The target is a DUF4926 domain-containing protein from a Chloroflexia bacterium.

Target sequence: MHEYDIVEVTSDHPELAPGLTSGTRGVIVDLPANSSVAAVEFALSGDIDVFLLDVGQLRPVNASNRQGFDISQD

Starting nanobody, numbered sequentially along the chain: QVQLVESGGGLVQAGGSLRLSCAASGSTSSIAEEGWYRQAPGKERELVAAITRRIGQTYYADSVKGRFTISRDNAKNTVYLQMNSLKPEDTAVYYCAAKLAGRIGLYWGQGTQVTVSS

The two are predicted to dock like this:
């Protein structure tokens, strides 16, 4: 798992945002080397926000999706 | 566009404290995350602390946990780094950075020097 990888959350996170549900895709914007926490950007309900999530709560999207990911897509 | 201006750096003895400020201006409603990075001579720039805008989640590098505190004043669009129990190895130029929603990369301030003497 690397910075700017496309990931999806594996569970609902209503404590972070109502629309952050299992399968929601985001982009890792910061991945500190000494931490299991990642900063992930999501496009939710017309807003773009960054949340900190444990990497165990994230699943990488495959490499072809990463390279073909349109910045305008959620 | 966002402009970031750091202040509060200086010379301090080991064990002392400093508080850095990062005032943001311009398109500040687009900011999704702010952070402090530092770069010592001959070393790569490293993330020290970060705070997210929406709910205020925080991150700290292991080397500063328990000594540094990041906080944000939303009304002033200003992020602070309270640095306590400073060590000579904390000597670096400290940069404020902002991640704008929907844009790749970071916006950077000019940096402020922090020097910790033994």

All structures and outcomes here come from computational prediction rather than measurement, so real binding may differ.

## Design 1: p.Ala101Val

Problem: With p.Ala101Val in CDR3, is the binder predicted to attach to the target better than before?

Solution: No, about as before. Valine adds a little hydrophobic bulk, but neither version settles into a reliable position on the target, so there are no contacts to compare. The starting nanobody remains the parent sequence, the best so far and the basis for the next substitution.

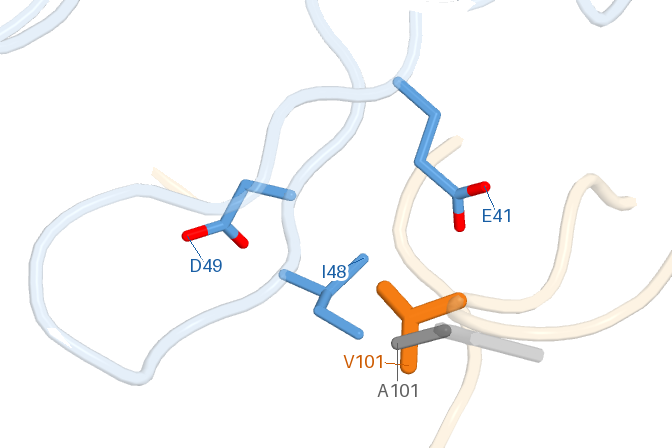
Binder p.Ala101Val with target Glu41, Ile48 and Asp49; close-ups show the old side chain in gray, the new one in orange and target residues in blue. The close-ups each come from a single predicted structure, whose polar contacts are dashed; the text goes by what most predictions agree on, which may be fewer bonds.

## Design 2: p.Gln57Phe

Problem: Determine whether predicted binding rises after p.Gln57Phe in CDR2.

Solution: No, it falls. An aromatic ring replaces a polar amide, but the binder's placement is uncertain with either, so contacts cannot explain the decline. Gln57 stays.

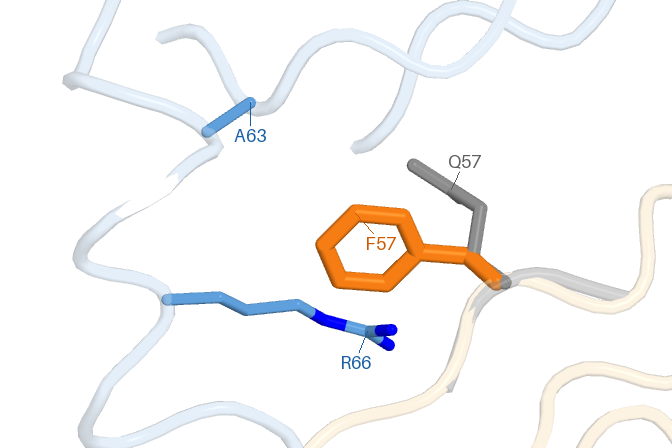
Binder p.Gln57Phe with target Ala63 and Arg66, the old binder laid onto the new pose.

## Design 3: p.Ala32Leu

Problem: Would p.Ala32Leu in CDR1 tighten or loosen the modelled grip on the target?

Solution: Neither, likely. The larger hydrophobic side chain leaves the binder without a dependable docking arrangement, just as before. Ala32 is kept.

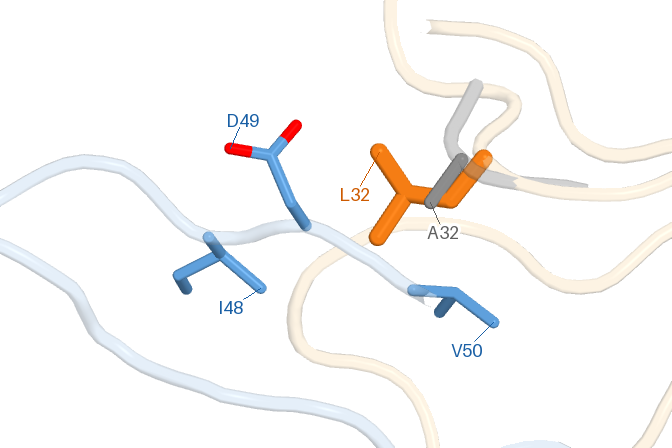
Binder p.Ala32Leu with target Ile48, Asp49 and Val50.

## Design 4: p.Lys99His

Problem: Say what p.Lys99His in CDR3 does to the predicted interaction with the target.

Solution: It tightens the interaction greatly. With Lys99 the binder has no well-defined place on the target. With His99 it has one, and the new ring rests against target Val29 while hydrogen-bonding to target Glu41.

These strand residues put a hydrophobic surface and a carboxylate close together. Histidine plausibly suits both, offering a compact ring and nitrogens that can donate hydrogen bonds, where lysine is long and flexible. This design becomes the parent sequence.

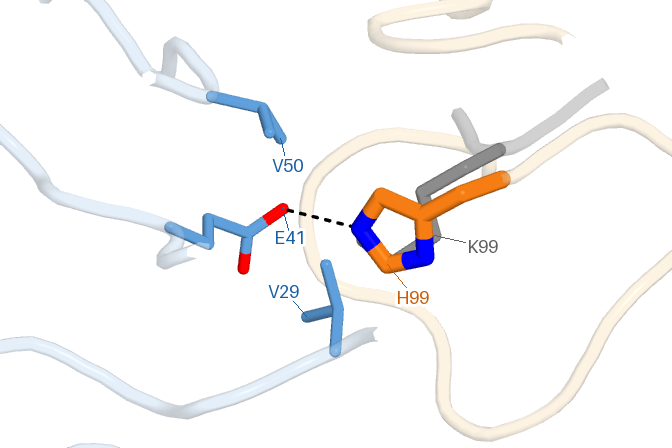
Binder p.Lys99His with target Val29, Glu41 and Val50.

## Design 5: p.Ala101Leu

Problem: Tell me if p.Ala101Leu in CDR3 is expected to compromise binding.

Solution: Yes, predicted binding is compromised. Binder Ala101 sits against target Ile48. Leucine keeps that contact and also reaches target Asp49, but in CDR2, Thr52 loses target Val50 and Arg54 loses target Phe51. The extra bulk may nudge the binder off this strand, costing more than it gains. Ala101 stays.

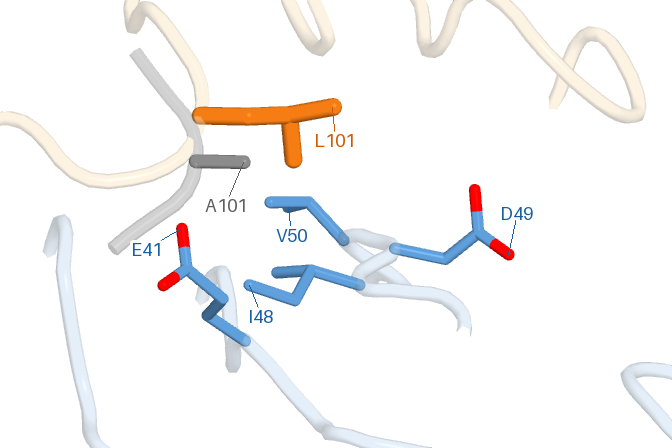
Binder p.Ala101Leu with target Glu41, Ile48, Asp49 and Val50.

## Design 6: p.Tyr59Phe

Problem: Is the p.Tyr59Phe variant, altered in CDR2, predicted to retain less affinity than the parent sequence?

Solution: No, it retains about the same. Both rings lie against Pro32 and Ser35 in a target loop, suggesting that the tyrosine hydroxyl adds little. Binder Ile104 loses its contact with target Gln73 at no evident cost. The parent sequence is unchanged.

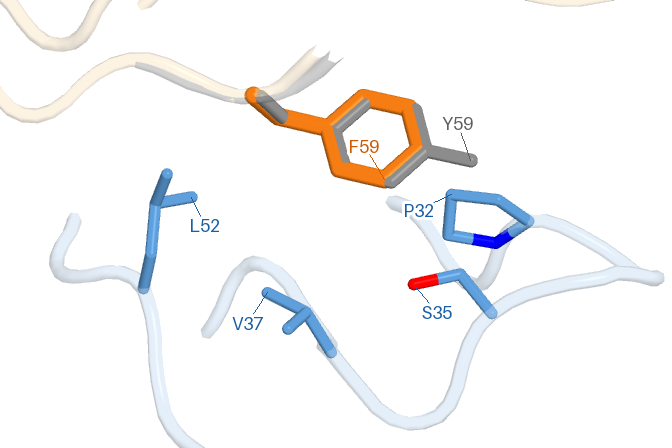
Binder p.Tyr59Phe with target Pro32, Ser35, Val37 and Leu52.

## Design 7: p.His99Leu

Problem: After p.His99Leu in CDR3, should the binder attach better, according to the model?

Solution: No, it is predicted to attach less well. Leucine still meets target Val29 and adds Val50, but cannot hydrogen-bond to target Glu41. Binder Gln57 picks up target Leu16, while binder Thr52, Arg54 and Tyr59 let go of target Val50, Phe51 and Ser35, respectively.

Since both lysine and leucine fare worse than histidine, this position seems to need shape and hydrogen bonding together. His99 is retained.

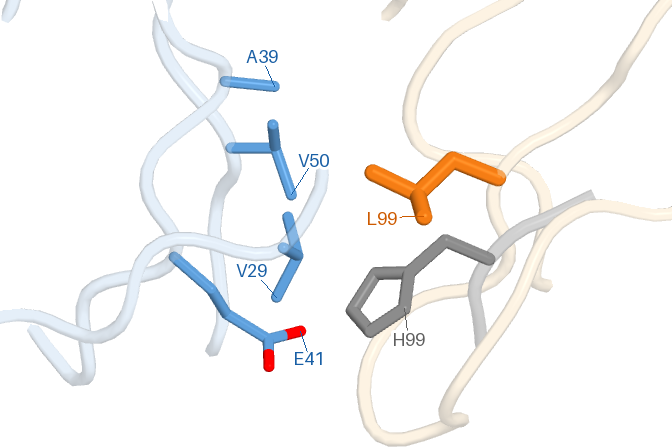
Binder p.His99Leu with target Val29, Ala39, Glu41 and Val50.

## Design 8: p.Arg54Asn

Problem: Determine whether computed binding rises with p.Arg54Asn in CDR2.

Solution: No, it falls. Binder Arg54 forms salt bridges with target Asp47 and Asp49 and lies along Asp49 and Phe51. The shorter, neutral asparagine manages only a hydrogen bond to Asp49. Binder Tyr59 gains a hydrogen bond to target Ser35, but binder Gln57 loses target Phe51 and binder Ile104 loses target Gln73.

This acidic stretch probably favors a long, positively charged partner. Arg54 stays.

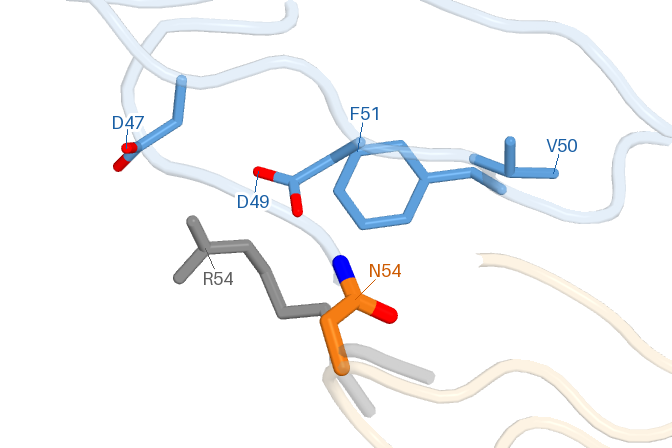
Binder p.Arg54Asn with target Asp47, Asp49, Val50 and Phe51.

## Design 9: p.Leu106Ile

Problem: Is p.Leu106Ile in CDR3 expected to tighten or loosen the grip on the target?

Solution: Loosen it. Binder Leu106 only grazes target Tyr4, and isoleucine just brushes target Asp30 instead. Binder Ile104 also loses target Gln73, but that happens harmlessly with p.Tyr59Phe. These small shifts do not account for the result. Leu106 is kept.

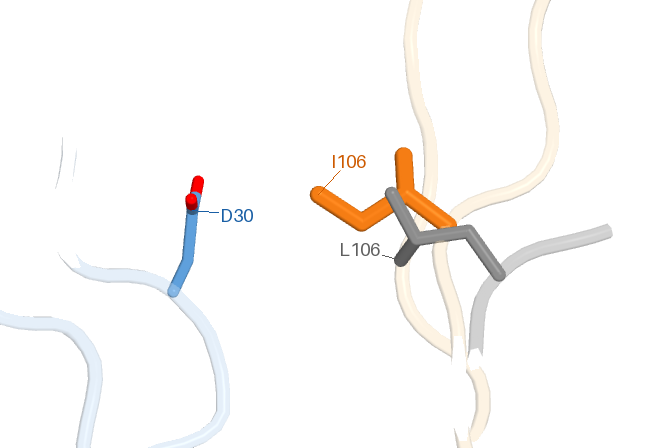
Binder p.Leu106Ile with target Asp30.

## Design 10: p.Gly105Asn

Problem: Say how p.Gly105Asn in CDR3 affects the modelled interaction.

Solution: It loosens the interaction. Binder Gly105 hydrogen-bonds through its backbone to target Tyr4. Asparagine makes no lasting contact with the target, and a backbone bond to Tyr4 forms from binder Ile104 instead. Glycine can adopt backbone angles that are difficult for other residues, so it may let the loop meet Tyr4 more comfortably. Gly105 stays.

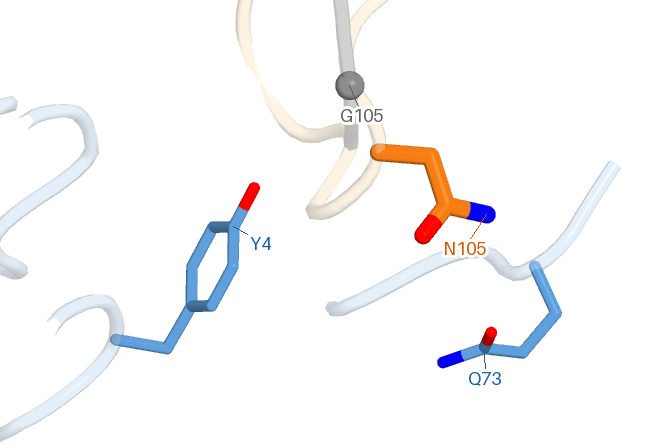
Binder p.Gly105Asn with target Tyr4 and Gln73.

## Design 11: p.Gln57Tyr

Problem: Tell me if p.Gln57Tyr in CDR2 compromises predicted binding.

Solution: Yes, severely. Binder Gln57 lies against target Phe51 and Leu52 and hydrogen-bonds to the Leu52 backbone. With tyrosine, the binder can no longer be placed reliably at all.

A hydrophobic neighborhood might seem to invite a ring, but an exposed strand backbone also needs a polar partner at the proper distance. Glutamine's slim chain and terminal amide appear to meet both needs. The earlier decline with phenylalanine is consistent with this, though it involves uncertain structures. Gln57 is retained.

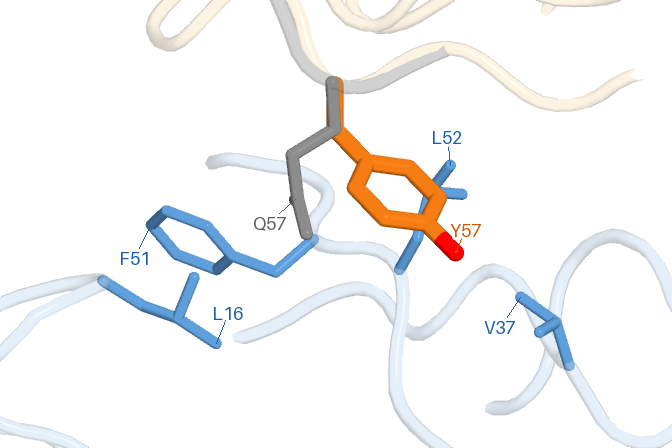
Binder p.Gln57Tyr with target Leu16, Val37, Phe51 and Leu52, the variant laid onto the earlier design's pose.

## Design 12: p.Tyr59Gln

Problem: Does the p.Tyr59Gln variant, altered in CDR2, retain less predicted affinity than the parent sequence?

Solution: No, it holds more. Binder Tyr59 leans on target Pro32 and Ser35. Glutamine gives up Pro32, hydrogen-bonds to Ser35 and settles against target Val37 and Leu52. The dispensable contact between binder Ile104 and target Gln73 disappears again.

Tyrosine and phenylalanine perform alike here, so the gain probably comes from a flexible side chain that reaches the hydrophobic strand residues while offering an amide to the loop. This design becomes the parent sequence, carrying His99 and Gln59.

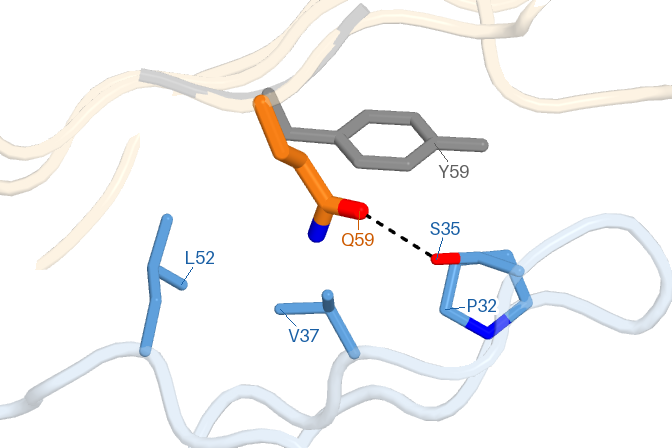
Binder p.Tyr59Gln with target Pro32, Ser35, Val37 and Leu52.

## Design 13: p.Thr52Leu

Problem: Does the model have the binder attaching better after p.Thr52Leu in CDR2?

Solution: No, it is predicted to attach far less well. Binder Thr52 nestles against target Val50 and Leu52, and with leucine in its place the complex loses any trustworthy arrangement. Although the target surface is hydrophobic, there may be no room for a longer side chain, or threonine may help hold CDR2 in shape. Thr52 stays.

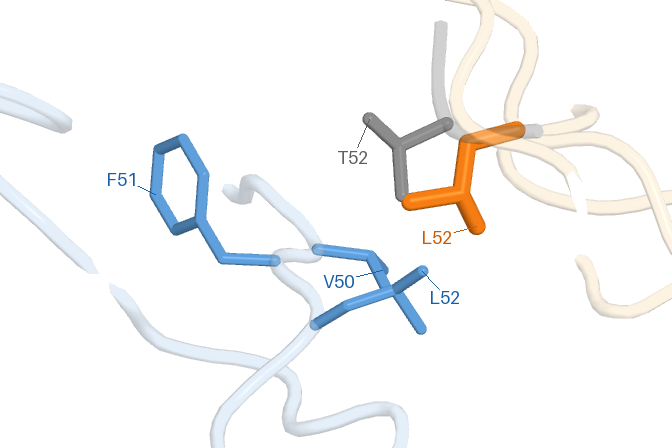
Binder p.Thr52Leu with target Val50, Phe51 and Leu52.

## Design 14: p.Glu33Tyr

Problem: Determine whether p.Glu33Tyr in CDR1 raises predicted binding.

Solution: Yes, it rises sharply. Binder Glu33 touches target Val50 but holds its negative charge near target Asp30, which is also negative. Tyrosine hydrogen-bonds to Asp30 and spreads against target Asp30, Ala39, Val50 and Leu52. Binder His99 also comes to rest against target Glu41.

The substitution likely helps by removing repulsion, supplying a donor for the carboxylate and covering a hydrophobic patch, though their separate shares are unknown. Tyr33 joins His99 and Gln59 in the new parent sequence.

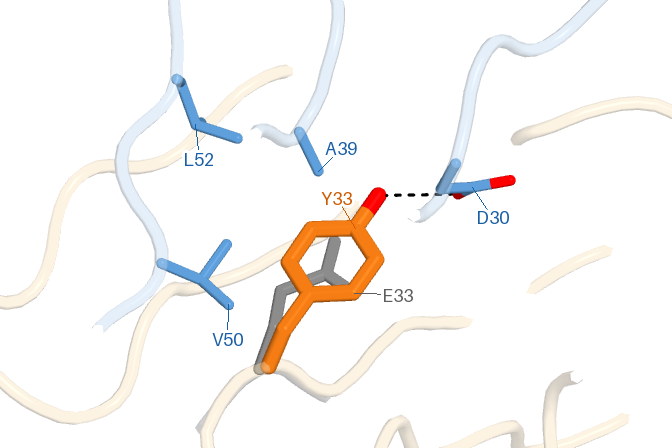
Binder p.Glu33Tyr with target Asp30, Ala39, Val50 and Leu52.

## Design 15: p.Leu100Met

Problem: Would p.Leu100Met in CDR3 tighten or loosen the predicted grip?

Solution: Neither, likely. Leucine and methionine each make only glancing contact with target Glu41, so exchanging these similar hydrophobic side chains changes little at the interface. Leu100 is kept.

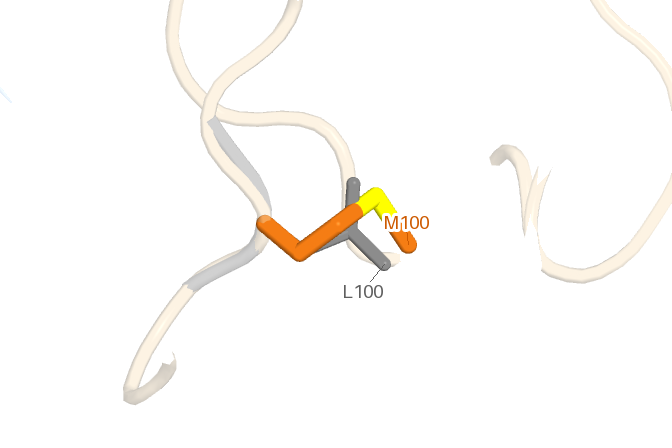
Binder p.Leu100Met, with no target residue close enough to be drawn.

## Design 16: p.Ile104Thr

Problem: Say what p.Ile104Thr in CDR3 is expected to do to the interaction.

Solution: Nothing notable; the modelled interaction holds. Both residues sit against target Tyr4. Threonine is smaller and more polar but branches at the same carbon as isoleucine, which seems enough to preserve the contact. Ile104 stays.

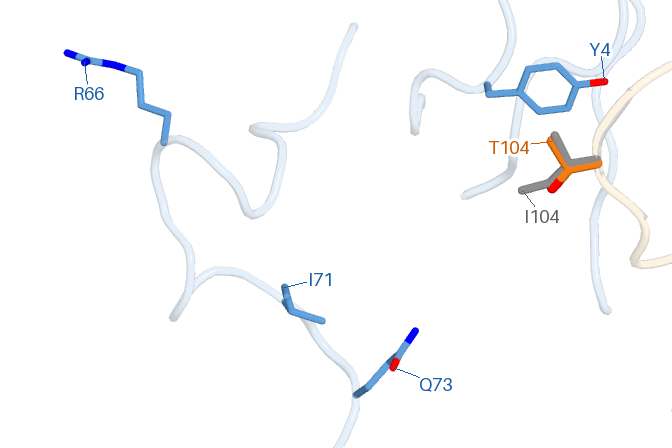
Binder p.Ile104Thr with target Tyr4, Arg66, Ile71 and Gln73.

## Design 17: p.Gln57Arg

Problem: Tell me if computed binding is compromised by p.Gln57Arg in CDR2.

Solution: Yes, it is badly compromised. Binder Gln57's close fit to target Phe51 and Leu52 is lost, along with its hydrogen bond to the Leu52 backbone. Arginine merely skims target Leu16 and Leu52.

Arginine can donate hydrogen bonds, but its length and charge appear ill suited to this hydrophobic spot. Together with the aromatic substitutions, this points to a need for glutamine's particular size and neutral amide. Gln57 remains.

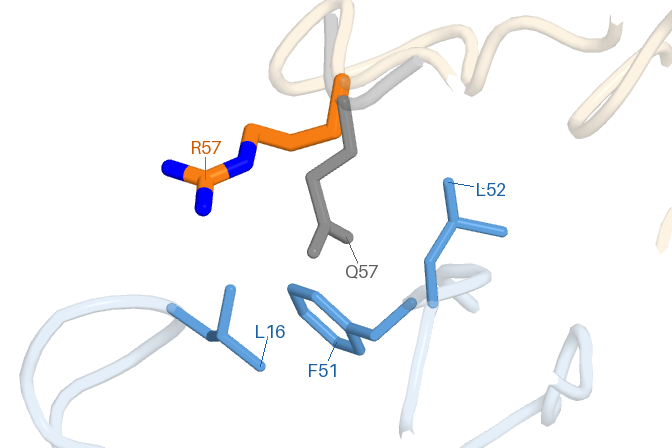
Binder p.Gln57Arg with target Leu16, Phe51 and Leu52.

## Design 18: p.Leu106Asp

Problem: Is the p.Leu106Asp variant, altered in CDR3, expected to retain less affinity than the parent sequence?

Solution: No, it retains about the same. Binder Leu106 only lightly brushes target Tyr4, Val29 and Asp30, and aspartate has no persistent target contact. The side chain therefore seems to contribute little directly, which leaves the decline with isoleucine, in an earlier parent sequence, unexplained. Leu106 stays.

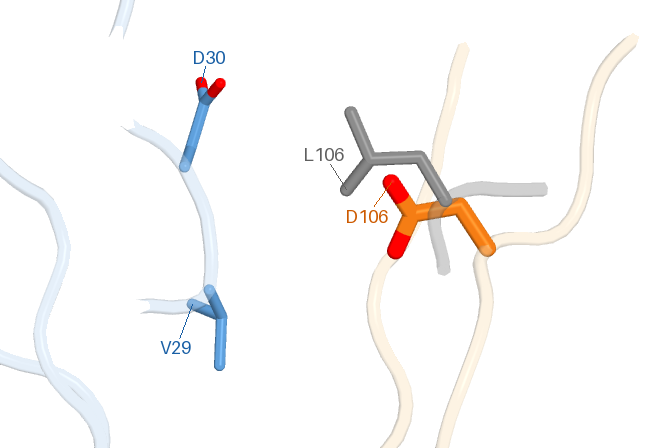
Binder p.Leu106Asp with target Val29 and Asp30.

## Design 19: p.Ala101Ser

Problem: With p.Ala101Ser in CDR3, is the binder predicted to attach better than before?

Solution: No, about as before. Serine rests against target Ile48 just as alanine does. A small side chain seems sufficient, whereas the larger leucine is accompanied by losses in CDR2. Valine, neutral in a binder with no settled position, says little about the size limit. Ala101 is kept.

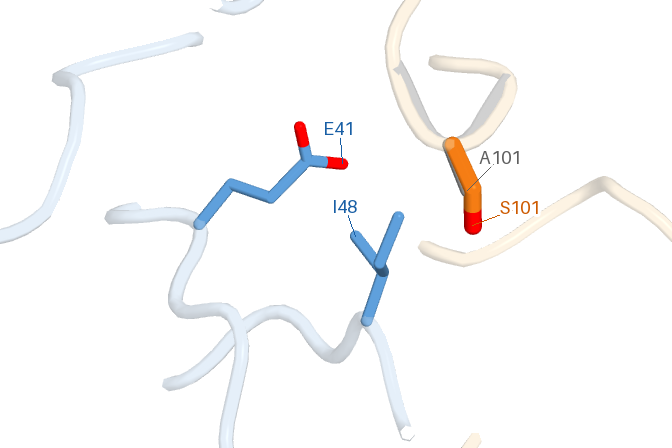
Binder p.Ala101Ser with target Glu41 and Ile48.

## What the predictions favor

The best design overall is Design 14, which carries p.Glu33Tyr, p.Tyr59Gln and p.Lys99His. It is predicted to bind far better than the starting nanobody, with a confidently modelled interface.

Final sequence: QVQLVESGGGLVQAGGSLRLSCAASGSTSSIAYEGWYRQAPGKERELVAAITRRIGQTQYADSVKGRFTISRDNAKNTVYLQMNSLKPEDTAVYYCAAHLAGRIGLYWGQGTQVTVSS

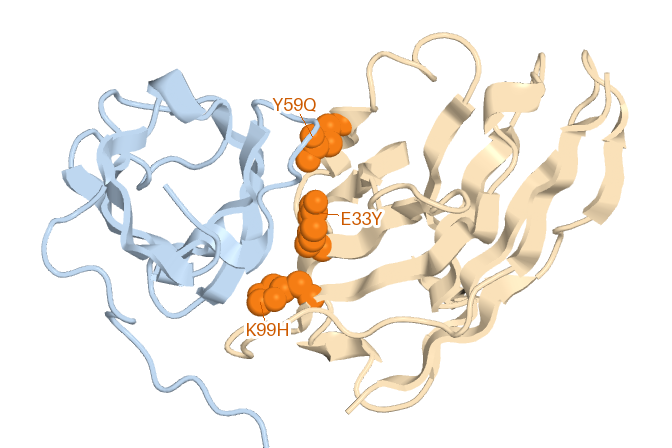
The whole final complex, with the target in pale blue, the binder in pale orange and the side chains that differ from the start as orange spheres.

The target presents hydrophobic strand residues mixed with acidic ones, and the predictions favor side chains that cover the former while hydrogen-bonding to the latter. Binder His99 does this at target Val29 and Glu41, and binder Tyr33 at target Ala39, Val50, Leu52 and Asp30. Binder Tyr37 and the Gly102 backbone add hydrogen bonds to target Asp30 and Glu41, respectively, though neither is tested by substitution.

In CDR2, the predictions favor compact Thr52 against target Val50 and Leu52, and long, positive Arg54 at target Asp47 and Asp49. Neutral, flexible glutamines suit binder position 57, facing target Phe51 and the Leu52 backbone, and position 59, between target Ser35, Val37 and Leu52. In CDR3, they favor a small residue at 101 beside target Ile48 and glycine at 105 for its backbone bond to target Tyr4. Binder positions 100, 104 and 106 tolerate methionine, threonine and aspartate, respectively, although isoleucine at 106 fares worse.

On these predictions, the things to avoid in the binder are a negative charge at 33, lysine or leucine at 99, leucine at 52 or 101, an aromatic ring or arginine at 57, and a short, neutral residue at 54. Added hydrophobic bulk alone brings no predicted gain, and each improvement comes with a new hydrogen bond alongside close packing.